The target is an ASCH domain-containing protein from Weeksella virosa.

Target sequence: MQTRNLLLPIKQEYYDQILAGTKKIETREVTYENMLTYCDADCDYIYTYDDGNIIPREYDTVTFMAKDREQMVVKVDKIKVFMLLDEETNKYEMKQDEYGLDYYPTVAEIHLAGIISK

Starting binder sequence: GRIPLIEMFIDFIERAKARGQKVEIKREKNSVTVIIIDEERGRVQELRAVRDEERGKIKLRFRITPLPQ

A model of the two together, with the target as the first chain:
């Protein structure tokens, strides 16, 4: 049985928090450059459920790499991928990039379970 | 339940109209495309939803391309 593993660089500070058990969710920004890492996708399209929620790519484990630390393999409980809501309007937040182009800020939450190896 | 994708499309259109930009809507059997013409910057913004009947899912694309000249 193959294990689907995600390899992620991370700052020492957050590596140490995961190792200590005080950080249980790692959050990453989803962009055009990394959407194939976090989303179920077909070329430049991403898949969604009927309610518009983004379908995450599935992983069994994540391996964290940090400076001056051994690689740490952690079980993945689940991954959630979603566009951020503007709390004032209760609509999806839309921002403009440095070129003035609209985009929807999107995050991936990697919900961590037990450490397998360190 | 509500359909969040339709709300995103409405917001996309409303923002473009508020900026005075031209909006085109293309409807096909399995897809809807909203096209925003940004003449000031010479580019087109496109938000497209496609029904993938084989997978029984919806896929979404946001794309920006140069305005044809």
């Amino acid at each position: 049985m193959q294990t689907r593993n995600l390899l992620l660089p991370i700052k020492q500070e957050y590596y140490d928090q995961i190792l200590a058990g005080t950080k249980k969710i790692e959050t990453r920004e989803v962009t055009y450059e990394n959407m194939l890492t976090y989303c179920d996708a077909d070329c430049d399209y991403i898949y969604t459920y009927d309610d518009g929620n983004i379908i995450p790519r599935e992983y069994d484990t994540v391996t964290f790499m940090a400076k001056d630390r051994e690689q740490m393999v952690v079980k993945v409980d689940k991954i959630k991928v979603f566009m951020l809501l503007d709390e004032e309007t209760n609509k999806y937040e839309m921002k403009q990039d440095e070129y003035g182009l609209d985009y929807y800020p999107t995050v991936a939450e990697i919900h961590l379970a037990g450490i397998i190896s360190k | 339940g509500r359909i969040p994708l339709i709300e995103m499309f409405i917001d996309f259109i409303e923002r473009a109209k508020a900026r005075g930009q031209k909006v085109e809507i293309k409807r096909e059997k399995n897809s809807v495309t909203v096209i925003i013409i940004d003449e000031e910057r010479g580019r087109v913004q496109e938000l497209r939803a496609v029904r993938d009947e084989e997978r029984g899912k919806i896929k979404l694309r946001f794309r920006i391309t140069p305005l044809p000249q």

All structures and binding outcomes described here are computed predictions, not measurements.

The F12Y, Q45I, K59E variant is predicted to associate with the target far less readily than the reference (the best design so far, initially the starting binder). It has no reliably modelled pose. In the reference, binder Phe12 and Gln45 only graze the target, whereas Lys59, on the fourth strand, forms a salt bridge with target Asp42 and lies against Tyr45 and Tyr47. Charge reversal beside that aspartate is a plausible cause, but the substitutions are not separated.

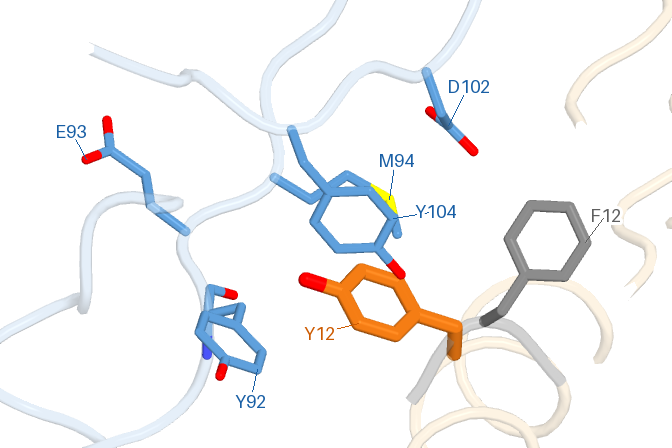
F12Y, with the variant laid onto the reference pose, near target Met94, Asp102 and Tyr104; in close-ups the old side chain is gray, the new one orange and target residues blue. The close-ups each come from a single predicted structure, whose polar contacts are dashed; the description keeps to bonds found in a majority of the models.

Provided R15Y, R19L and R55Q are present, the binder's predicted hold on the target loosens greatly. On the binder's first helix, Arg15 rests on target Met94 and Arg19 pairs with Asp102, while loop residue Arg55 pairs with target Asp40 and contacts Tyr47. The replacements are all uncharged, which may explain the lack of a dependable pose on this acidic surface.

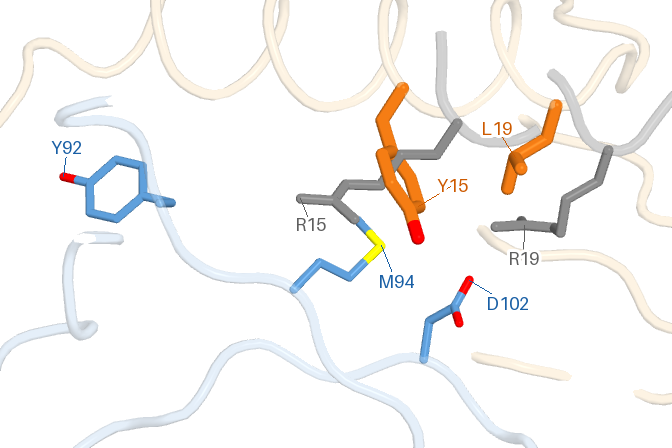
R15Y and R19L, with target Tyr92, Met94 and Asp102.

Of the reference and the P4G, R41K, K59F variant, the better predicted binder is the reference, by a wide margin. The variant's placement is uncertain. Binder loop residues Pro4 and Arg41 have little or no target contact to lose. Phenylalanine at 59 might suit the target's tyrosines but cannot pair with Asp42, although added flexibility from Gly4 could also contribute.

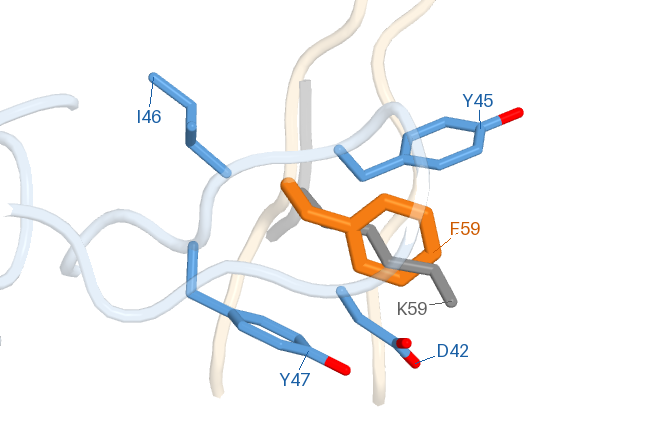
K59F, with target Asp42, Tyr45 and Tyr47.

Introducing R55W alone brings a large decline in predicted binding, with no well-defined complex. Binder Arg55 offers both a charge for target Asp40 and a long side chain to lay against Tyr47. Tryptophan supplies surface without charge, suggesting that the salt bridge matters.

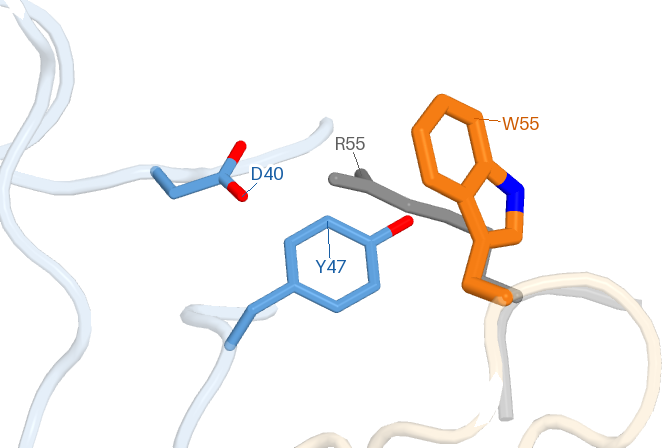
R55W, with target Asp40 and Tyr47.

The D11Y, Q45F and I58Y substitutions together sharply reduce predicted affinity. Binder Asp11 and Gln45 make only marginal contacts in the reference, and Ile58 hydrogen-bonds backbone to backbone with target Thr48. Tyrosine could in principle keep that bond, and the variant cannot be placed with confidence, so the contacts do not explain the loss.

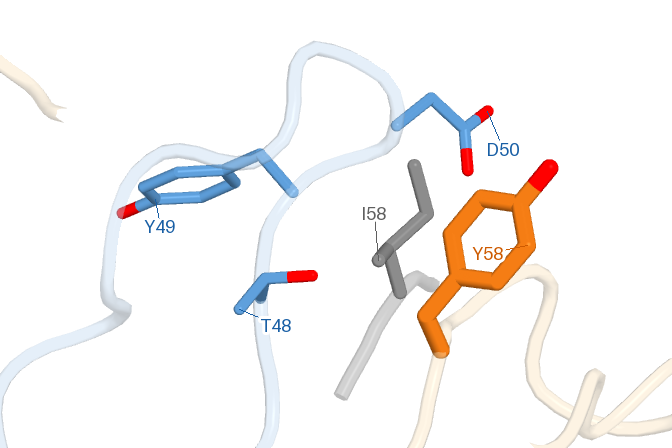
I58Y, with target Thr48, Tyr49 and Asp50.

By the model's reckoning, the P4L variant is about as good a binder as the reference. Binder Pro4 brushes target Asp51, and leucine brushes Asp51 and Tyr92, so the position remains peripheral. Elsewhere, binder Arg51 gains a salt bridge to target Asp50 and binder Phe62 settles against Tyr32, without net benefit. P4L is not retained.

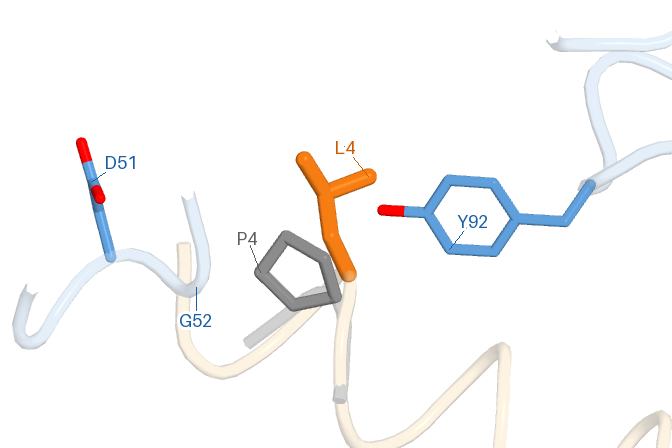
P4L, with target Asp51, Gly52 and Tyr92.

The R55I variant is predicted to associate less readily than the reference, and its pose is unresolved. Isoleucine is hydrophobic enough to lie against target Tyr47, but it is shorter than arginine and cannot pair with Asp40. Nonpolar contact alone seems insufficient in this binder loop.

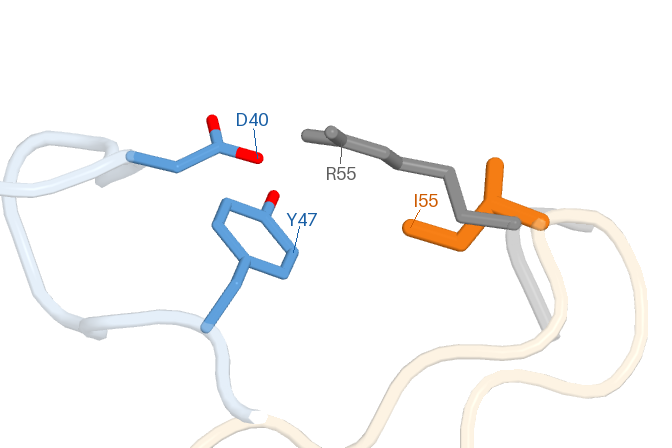
R55I, with target Asp40 and Tyr47.

With R55V, L60Y and R61L present, the predicted hold on the target loosens, and no trustworthy pose emerges. In the reference, binder Leu60 pairs through its backbone with target Ile46, and binder Arg61 lies against Asp44 and Tyr45, hydrogen-bonding to the latter. Leucine cannot make that side-chain bond, but losing Arg55 could be enough to account for the result.

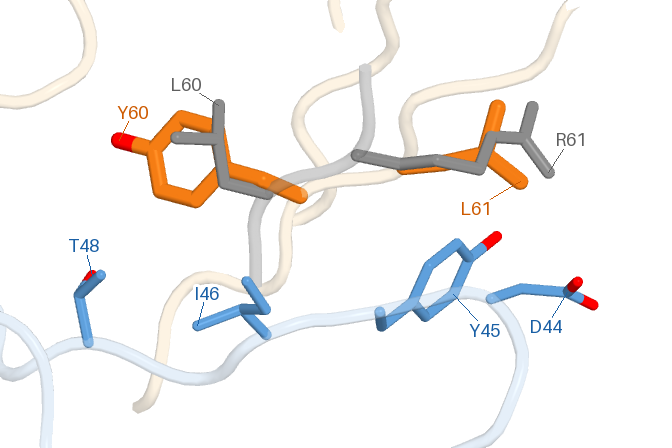
L60Y and R61L, with target Asp44, Tyr45, Ile46 and Thr48.

Between the reference and the K59Q variant, the prediction favors the reference. The variant has no settled pose. Glutamine keeps a polar, fairly long side chain but gives up the charge that binder Lys59 presents to target Asp42. This single substitution points to a role for the lysine's charge, and perhaps its reach across target Tyr45 and Tyr47.

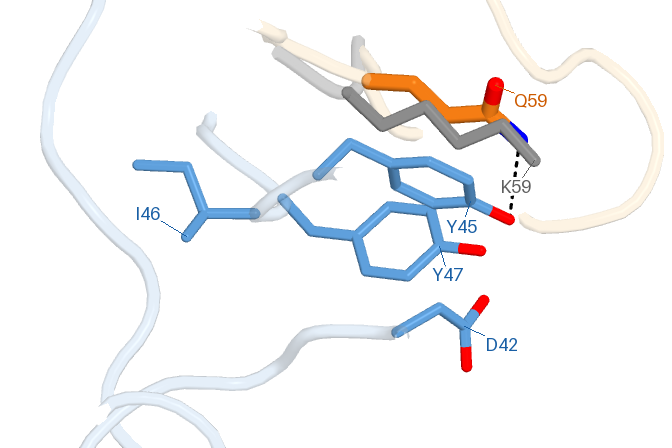
K59Q, with target Asp42, Tyr45 and Tyr47.

Introducing F12H gives a decline in predicted binding and leaves the complex poorly defined. Binder Phe12 only skims target Met94 and Tyr104, so its contacts hardly explain the effect. A more polar ring may suit that patch less well, or may disturb the packing of the binder's first helix.

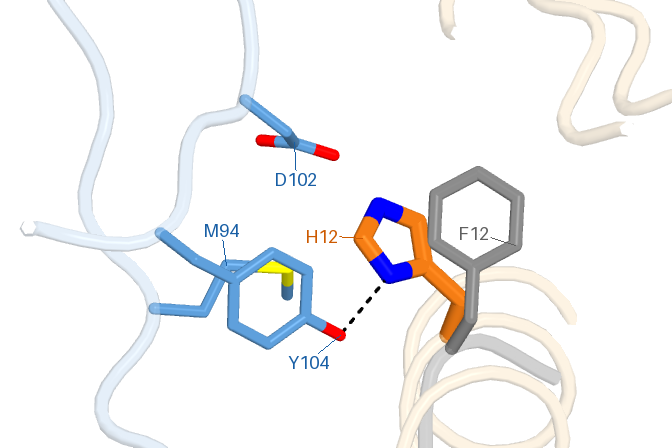
F12H, with target Met94, Asp102 and Tyr104.

The F62Y substitution is roughly neutral with respect to predicted affinity. Binder Phe62, on the fourth strand, has a backbone hydrogen bond to target Tyr32 and rests against Asp102; tyrosine touches both only lightly. New contacts, from binder Arg2 to target Asp51 and binder Asp11 to target Tyr104, may compensate. The reference is unchanged.

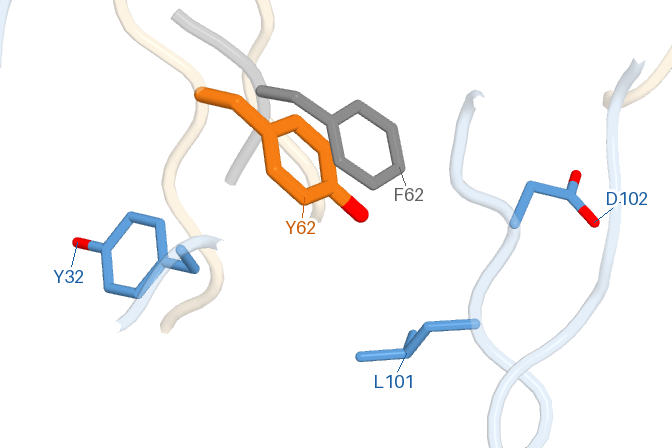
F62Y, with target Tyr32, Leu101 and Asp102.

By the model's reckoning, the R55G variant is a much weaker binder than the reference, and it lacks a reliable pose. Glycine leaves no side chain to meet target Asp40 or Tyr47 and makes the binder loop more flexible. Since large and small replacements both fare poorly, crowding alone is an unlikely explanation at this position.

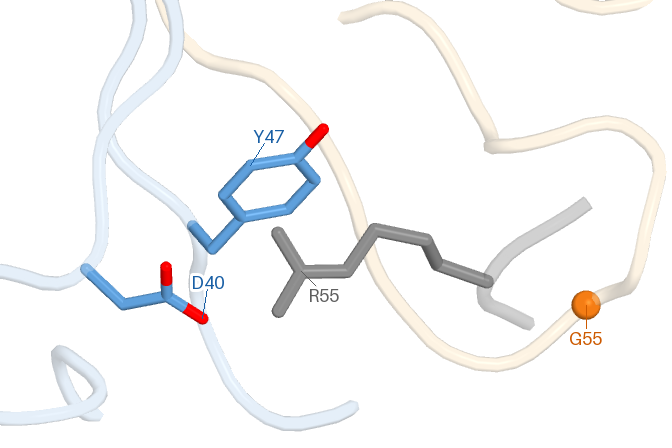
R55G, with the variant laid onto the reference pose, near target Asp40 and Tyr47.

The Q45H, K59H, I64L variant is expected to associate far less readily than the reference. Its placement is in doubt. Binder Gln45 grazes target Asp102, and binder Ile64 rests on Leu101, a contact that leucine could plausibly keep. Histidine at 59 is shorter than lysine and mostly neutral, making it a poor partner for target Asp42. That fits the other Lys59 replacements, though its share of the loss is unknown.

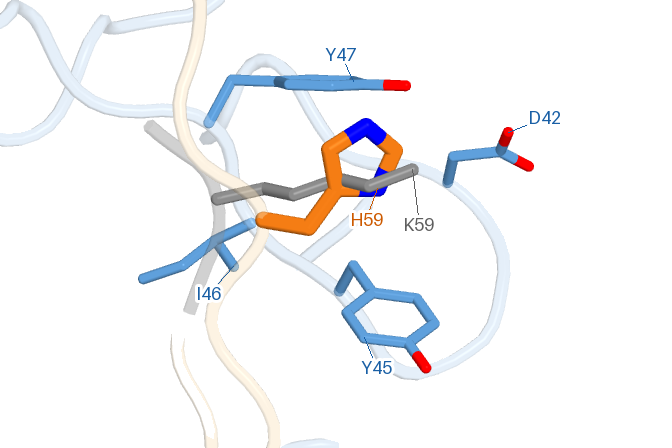
K59H, with target Asp42, Tyr45 and Tyr47.

Provided R55Y is present, the predicted hold loosens markedly, and the model finds no convincing pose. Tyrosine could stack on target Tyr47 and donate a hydrogen bond, yet neither appears to replace the pairing of binder Arg55 with target Asp40. Every replacement tried here removes the positive charge, the simplest common explanation.

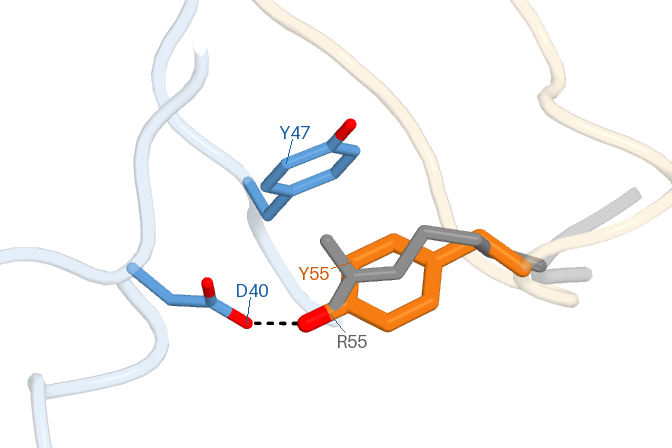
R55Y, with target Asp40 and Tyr47.

Of the reference and the R43E variant, neither is the clearly better predicted binder. Arg43, on the binder's third strand, lies against target Leu101, whereas glutamate brings a like charge close to Asp102. Meanwhile, binder Arg41 forms a salt bridge with that aspartate, and binder Phe62 and Ile64 gain contact with target Tyr104 and Asp102, respectively. These adjustments may offset the repulsion. Arg43 is kept.

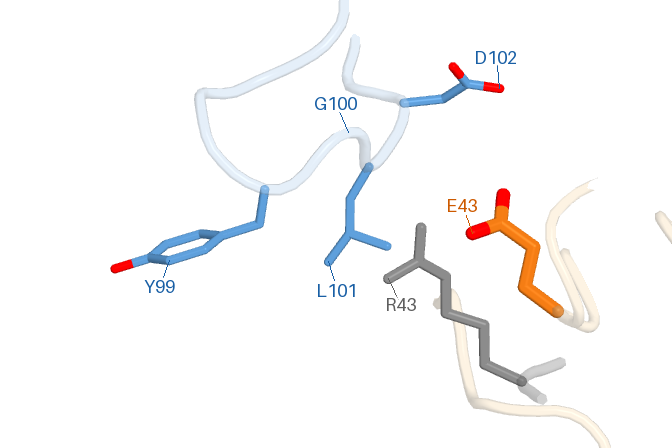
R43E, with target Tyr99, Gly100, Leu101 and Asp102.

Introducing I58Q produces no appreciable shift in predicted binding. Binder Gln58 keeps the backbone hydrogen bond to target Thr48, as is reasonable for an interaction that needs no particular side chain. A salt bridge also appears between binder Arg51 and target Asp50, but the substitution is not carried forward.

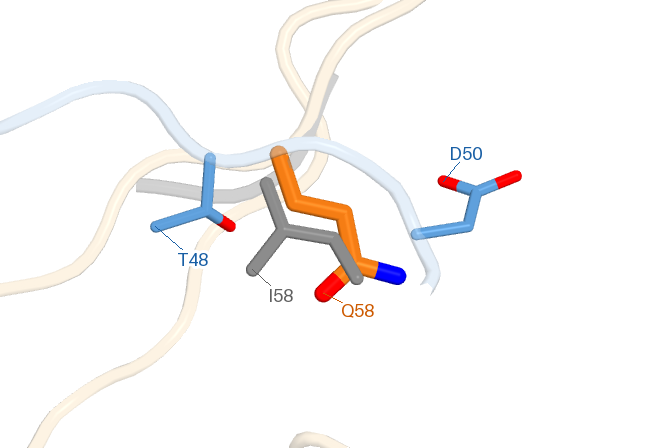
I58Q, with target Thr48 and Asp50.

The F62R substitution greatly enhances predicted affinity. Binder Arg62 keeps the backbone hydrogen bond to target Tyr32, now also lies against that residue, and hydrogen-bonds to the backbone of Asp102, which phenylalanine merely rested against. A long, flexible hydrogen-bond donor appears to suit this site better than either aromatic ring. Elsewhere, binder Arg2 engages target Asp51 and Tyr92, and binder Ile3 meets Met83, while the salt bridge from binder Glu14 to target Lys91 is lost. This variant becomes the reference.

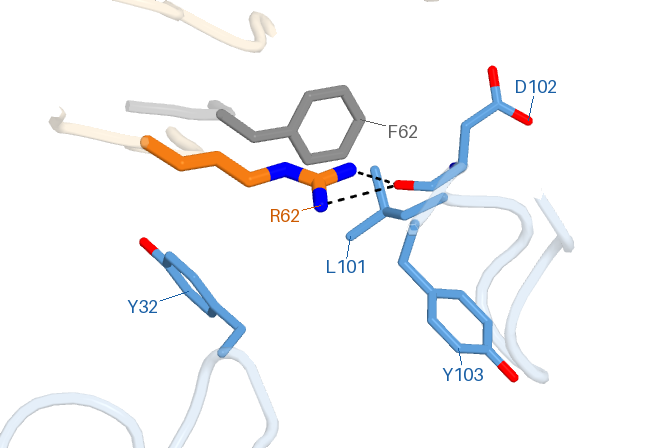
F62R, with target Tyr32, Leu101, Asp102 and Tyr103.

By the model's reckoning, adding R27E, G56K and K57L gives a stronger binder than the F62R reference. Binder position 27 has no steady target contact before or after. On the fourth strand, Lys56 lightly touches target Tyr49 and Asp50, where glycine had no steady contact, and Leu57 keeps the lysine's contact with target Tyr47 but not with Ile55. Binder Arg2 and Ile3 trade their newly gained contacts for packing on target Asp50 and Asp51, respectively, and Ile3 pairs backbone to backbone with Asp50. This rearrangement may help, but no one substitution can be credited. All three are kept.

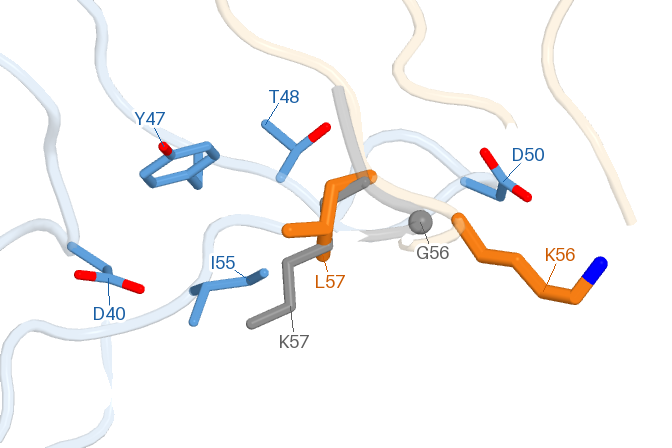
K57L and G56K, with target Tyr47, Thr48, Asp50 and Ile55.

The best design overall carries R27E, G56K, K57L and F62R. It has a confidently modelled interface and is predicted to bind far better than the starting binder.

Final binder sequence: GRIPLIEMFIDFIERAKARGQKVEIKEEKNSVTVIIIDEERGRVQELRAVRDEERKLIKLRRRITPLPQ

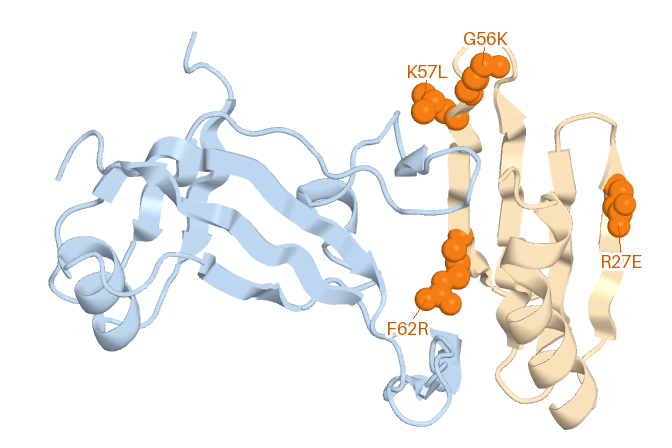
The whole final complex, with the target in pale blue, the binder in pale orange and side chains that differ from the start as orange spheres.

For this target, the predictions favor a binder strand that pairs through its backbone, at positions 58 and 60, with target Thr48 and Ile46; isoleucine and glutamine both serve at 58. Long or aliphatic side chains, binder Arg48, Leu57, Lys59 and Arg61, cover target Tyr45 and Tyr47. Arginine at 62, reaching target Tyr32 and the Asp102 backbone, is the one improvement traced to a single substitution. Binder Asp11, Phe12 and Arg15 cover the patch around target Met94 and Tyr104, Arg43 and Ile64 rest on target Leu101, and Arg2 and Ile3 meet target Asp50 and Asp51.

The acidic surface is matched by basic residues: binder Arg15 and Arg19 pair with target Asp102, Arg51 with Asp50, and Arg63 with Asp44. The predictions disfavor replacing binder Arg55 or Lys59 with uncharged side chains, although this evidence comes from the starting binder, and their salt bridges are not among the final model's contacts. They also disfavor histidine at 12, and no variant that introduces a new aromatic side chain improves on its reference.